Target, a DUF4145 domain-containing protein from Enterobacteriaceae: MNFYVFMNVAQFDVVPDSMIQIMSTTDNIGAVLRSHLICEQLAEAWVCGICNNENVFGTADDRVKIECNAKLKVARNLGLPIPLYNAMKRLNTLRNLFAHTHQADISDNVIASITDNIRSMSPDRTLVGLADPEIEIYDEDGSVQGRHLFSSTATPGRIKLAVLTAEIIRHTVQKAQEINTARSIADFTMR

Starting minibinder: MRRKLTEEEKELLKRFFEAFLTGTPNKELAEEFLKSVKEKGGLKVYVIRMKINGEDLYAIFAEED

Predicted structure:
């Protein structure tokens, strides 16, 4: 793994802006599309980082057109952890469902599947670890509206998805950094 | 109707999220952001706190609409 190549291909200088858009929207379709785009870019970045080649999928002027599922399989075969592969694949399936139906609901089954995969990766190092975390909700007047478990139906599916997308990003970056060679960059430009 | 995040609030969220991605403790940033949100109002906010490696790590989501 070359961590510089990974971070550059992932477009990590703009990932925080994309996450703010996911975190600030009430649009389920927008949240799913943006979460999926981040995951697809992470899978591409993983492949490029492992191969030490920013251009595995072509240059800006001459892109190689490959479907997301194919990129995910290549990333898996190049050592992307299976739980991350499974989580990203579930997001791609959800995006496809939203593109082909009138569905705008983020199903509990999708959330549960992604959550179980995240929990299987070092449970003491996840937001959704062994215990179901509490979410505290503040209303527009600054008062506490309530406290609910992450798994509660009172927690919107898009908020659950935003948490899980953040976890996918964090774990993918940390795994890429762990695999990186001794020639890895000591200083990362984190935005 | 909900307000927009200020540029200062957006910058705090970016630094907060960057700390989250590296596993850096972000409690002070989270409390600074929450103080601003509570004082100004106009946003709906979701706060998740958990321990990672013995440190408090926060995820905060603020809906502007």

The site combines a helical face, including target F12, M23, V163 and R170, with an exposed strand running from E134 to Y138. The binder lays its first helix against the helical face and pairs its first strand with the target's. All structures and binding effects here are computed, not measured.

The first variant is E18D/L21Q, in the binder's first helix, where E18 touches target P16 and L21 meets target F12, I169 and R170. It is predicted to bind much more tightly than the start and becomes the incumbent. The binder shifts: D18 makes no lasting contact, Q21 meets target F12 and V173, and binder F17 gains target F12 and V15. The reseating may explain the gain, but neither change can be credited alone.

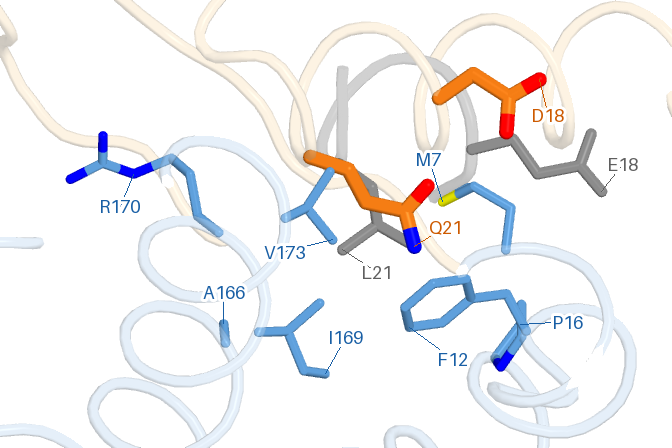
E18D/L21Q near target F12, P16 and V173, with old side chains gray, new ones orange and target residues blue. These views use one predicted model apiece and draw its polar contacts as dashes; the description keeps to bonds found in a majority of the models.

Q21V/V45A/I48F alters that glutamine and two first-strand residues: V45, against target Y138, and I48, against target M23 and V163. The set is predicted to be tolerated, and the incumbent stays. F48 reaches further across the hydrophobic face, while A45 keeps only its backbone hydrogen bond, so gains and losses may cancel.

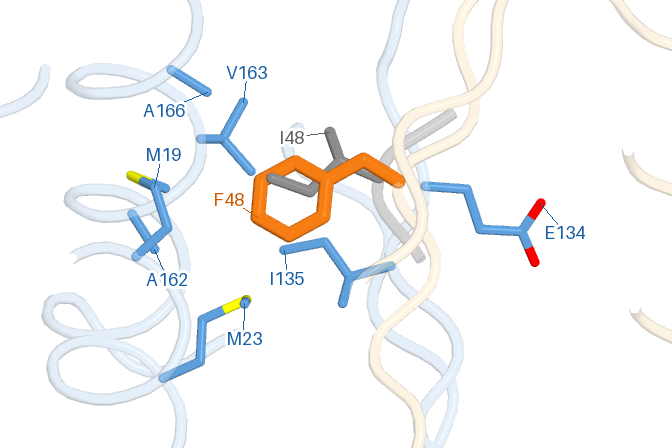
I48F among target M19, M23, I135 and V163.

Further along the strand, R49L/K51F replaces a salt bridge partner of target E134 and a lysine touching target A131. Predicted binding is about unchanged, and neither change is kept. L49 retains the backbone bond and F51 only grazes target R125, suggesting that the salt bridge is dispensable.

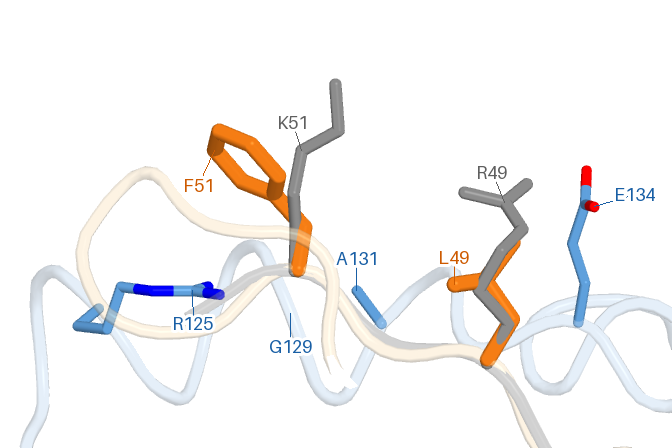
R49L/K51F near target R125, A131 and E134.

K38A/G42H/E63L spans three sites. K38, in the second helix, rests against target Y138 and G142; loop residue G42 bonds to the backbone of target E140; and E63, in the second strand, touches target I20. This variant is predicted to bind far more weakly. H42 and L63 preserve their contacts, but A38 loses the tyrosine, one plausible cost.

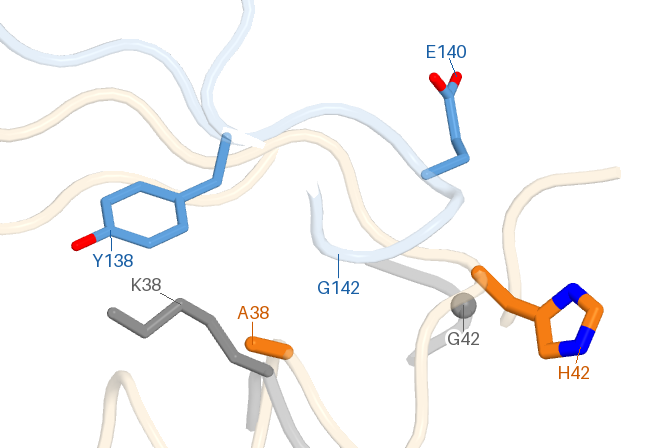
K38A/G42H beside target Y138, E140 and G142.

In the second strand, F61L/E63I replaces that same glutamate and a ring lying across target P16, M19, I20 and M23. The pair is predicted to be severely damaging. The binder moves, leaving L61 against target V163 and I63 backbone-bonded to target M23. Leucine probably cannot cover the surface the ring did.

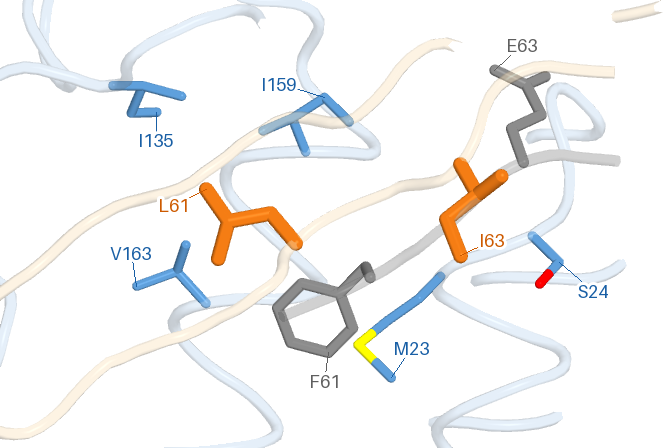
F61L/E63I near target M23 and V163, with the old binder superimposed on the new pose.

F20Y/Q21V returns to the first helix, where F20 contacts target A166 and R170, and Q21 contacts target F12 and V173. Weaker binding is predicted. Y20 loses target A166, V21 trades target F12 for I169, and binder T22 loses a hydrogen bond to target Q174. Which loss matters is unclear.

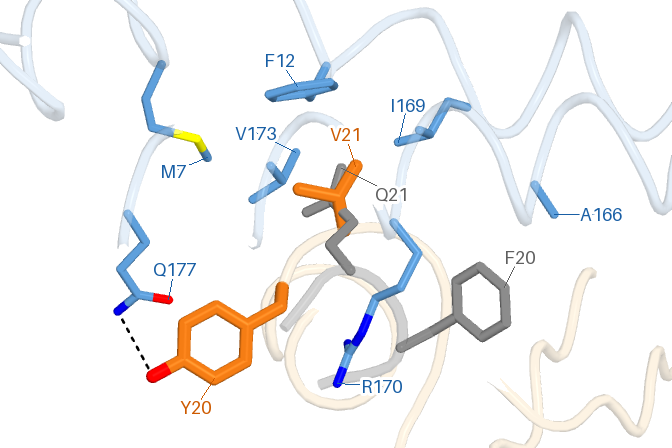
F20Y/Q21V near target F12, A166, R170 and V173.

Q21L/N53H/A59L changes the glutamine again, along with loop residue N53, which skims target R125 and V128, and second-strand A59, which has no stable target contact. The combination is predicted to be advantageous and becomes the incumbent. L21 meets target V173, H53 settles against target R125, and L59 just reaches target A166. Fuller packing may help, though no change is isolated. Restoring the original leucine shows that glutamine is not essential.

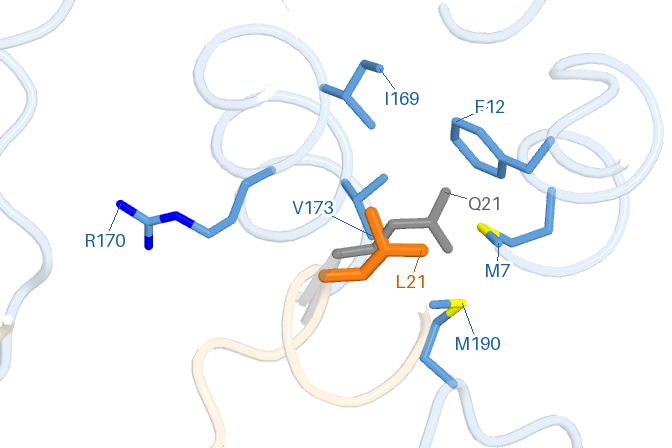
Q21L near target F12, I169 and V173.

F20Y/R49K revisits the ring against target A166 and R170 and the arginine paired with target E134. The prediction is essentially level, so the incumbent stands. Y20 keeps both contacts and hydrogen-bonds to target E167, while K49 loses the salt bridge. Tyrosine apparently can fit here.

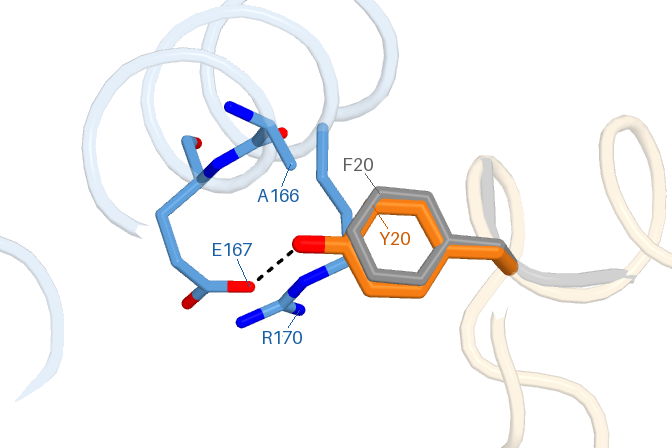
F20Y beside target A166, E167 and R170.

F20I/I48V shrinks that ring's side chain and the isoleucine against target M23 and V163. It is predicted to bind more weakly. In a shifted pose, I20 only brushes target E167 and R170, and V48 exchanges target M23 for I135. Both may be too small for their places.

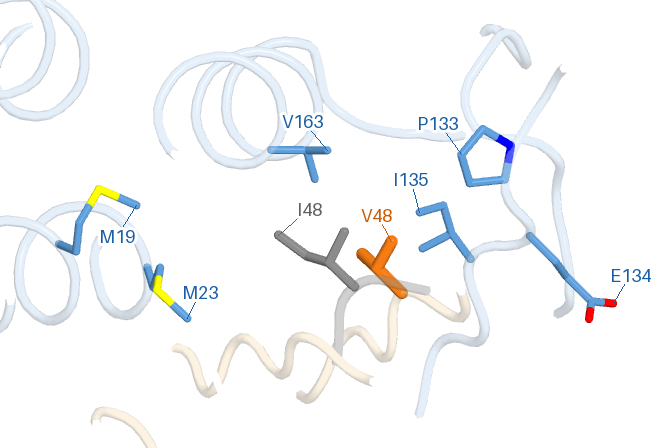
I48V near target M23, I135 and V163.

G23W/K38H/R49H alters a loop glycine just within reach of target Q174, the lysine on target Y138 and the arginine at target E134. The changes are predicted to be highly damaging. No reliable binding arrangement emerges, so contacts cannot explain the result, although tryptophan is generally hard to accommodate in place of glycine.

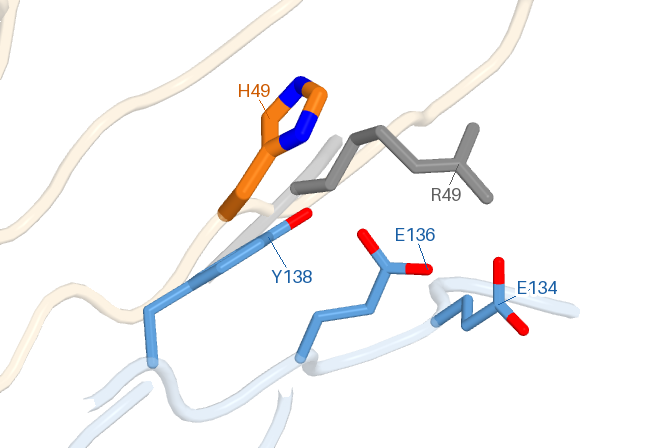
R49H near target E134, E136 and Y138.

K38Q/I48V pairs two familiar positions, one against target Y138 and G142, the other against target M23 and V163. Binding is predicted to be much weaker, and the binder's placement is uncertain. Shortening side chains in two parts of the interface could be responsible.

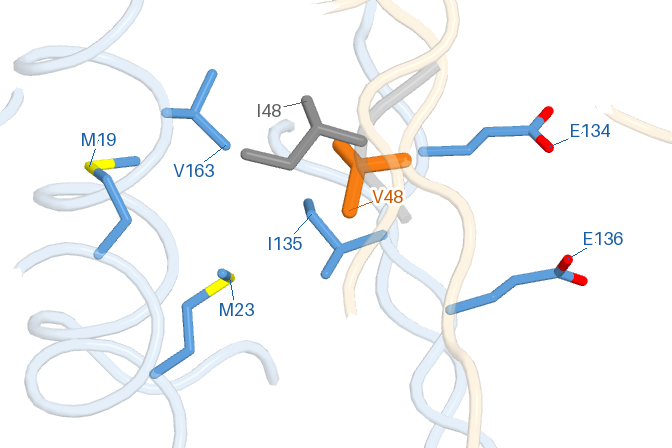
I48V near target M23 and V163, with the variant superimposed on the earlier pose.

K38N/G42Y/L43H concentrates on one end of the site, where K38 meets target Y138, G42 bonds to target E140, and loop residue L43 lightly touches target Y138 to E140. The variant is predicted to bind more weakly. Y42 and H43 keep the old contacts, whereas N38 loses the tyrosine, again suggesting that lysine's reach matters.

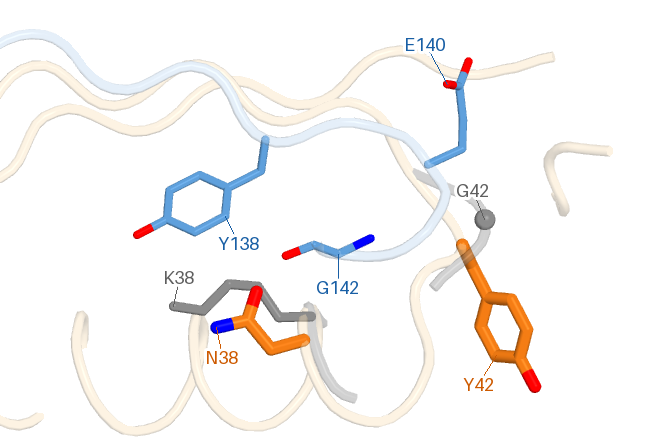
K38N/G42Y beside target Y138, E140 and G142.

F20V/L59M changes two neighbors of target A166: the ring that also covers target R170, and a leucine in only slight contact. The predicted effect is damaging. M59 makes fuller contact with target A166, but V20 scarcely reaches target R170, so the missing ring is a likely cost.

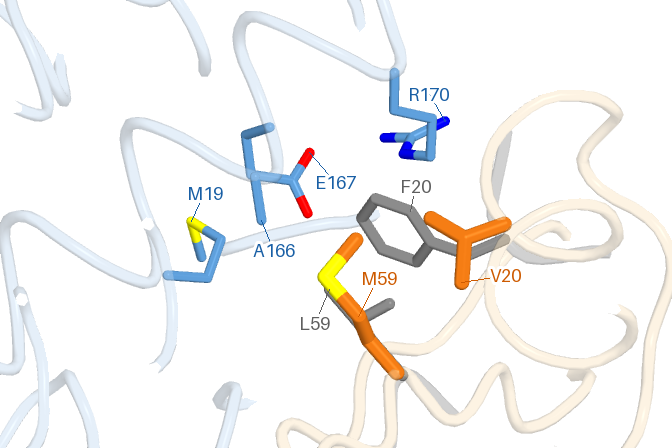
F20V/L59M near target M19, A166 and R170.

D18I/L59M combines the same leucine change with replacement of an aspartate that has no persistent target contact. Here the binder is predicted to bind more weakly. I18 also makes no lasting contact, and M59 again meets target A166. The contacts do not explain the decline, and methionine may have contributed to the previous one too.

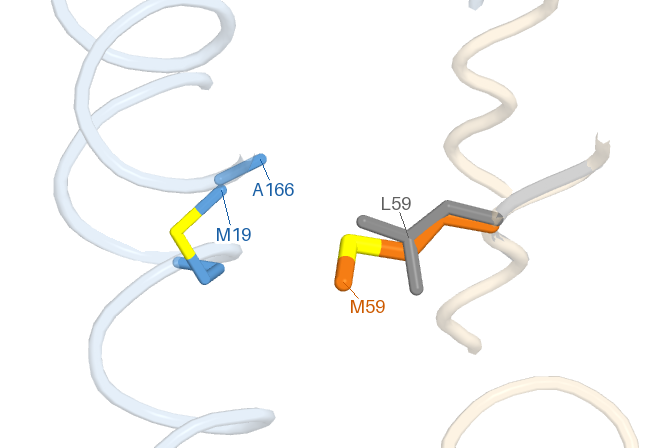
L59M beside target M19 and A166.

F20E/L43K/V47K puts charges in place of the ring at target A166 and R170, the leucine near target D139, and a strand valine that touches target Y138 and bonds to the backbone of target E136. This is predicted to be very damaging, with no dependable model of the complex. Nearby opposite charges probably cannot make up for lost hydrophobic packing.

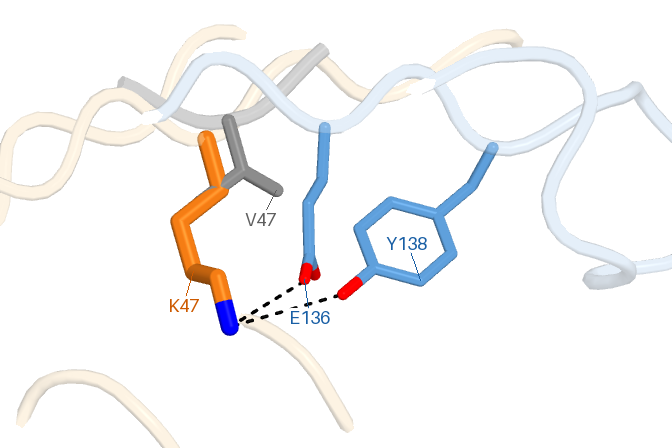
V47K beside target E136 and Y138.

L43N/I48M/R49H alters that loop leucine, the isoleucine on target M23 and V163, and the arginine bridging to target E134. The result is weaker predicted binding. N43 keeps its light contacts, M48 spreads toward target A162 and A166 but leaves target M23, and H49 loses the salt bridge. Since earlier variants tolerate losing that bridge, it is unlikely to be the whole cause.

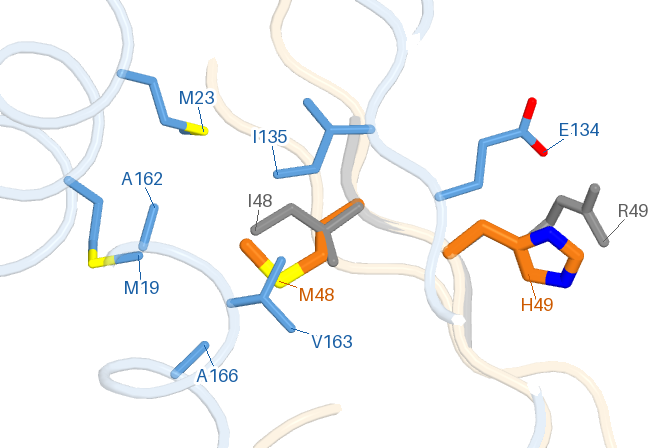
I48M/R49H near target M23, E134, V163 and A166.

The best design carries E18D/N53H/A59L relative to the start, and is predicted to bind much more tightly, with a confidently modelled interface: MRRKLTEEEKELLKRFFDAFLTGTPNKELAEEFLKSVKEKGGLKVYVIRMKIHGEDLYLIFAEED

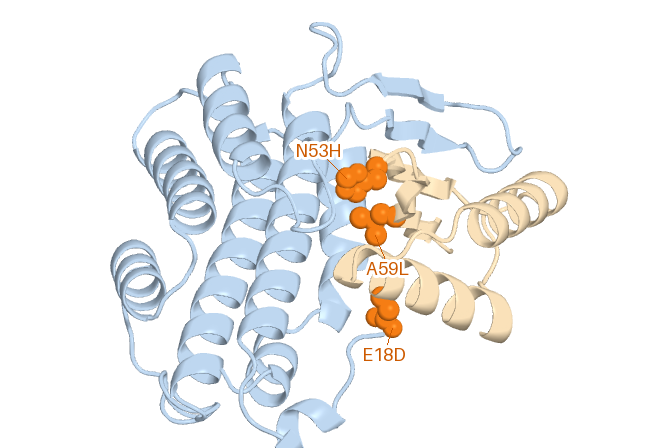
The final complex, with the target pale blue, the binder pale orange and side chains that differ from the start as orange spheres.

For this target, the predictions favor backbone pairing of binder V45, V47 and R49 with target Y138, E136 and E134, beside broad hydrophobic contact. They favor aromatic rings at binder position 20, against target A166 and R170, and position 61, across target P16 to M23, with F17 against target F12 and V15. Position 48 suits isoleucine or phenylalanine, which both reach target M23 and V163. Lysine is favored at 38, against target Y138, and D18, L21, H53 and L59 are worth keeping together. The salt bridge at 49 appears optional.

The predictions argue against small or charged residues at binder position 20, shrinking 48 or 61, replacing K38, and methionine at 59. Because every variant combines changes, each of these preferences is an inference, and extra contacts alone do not ensure tighter predicted binding.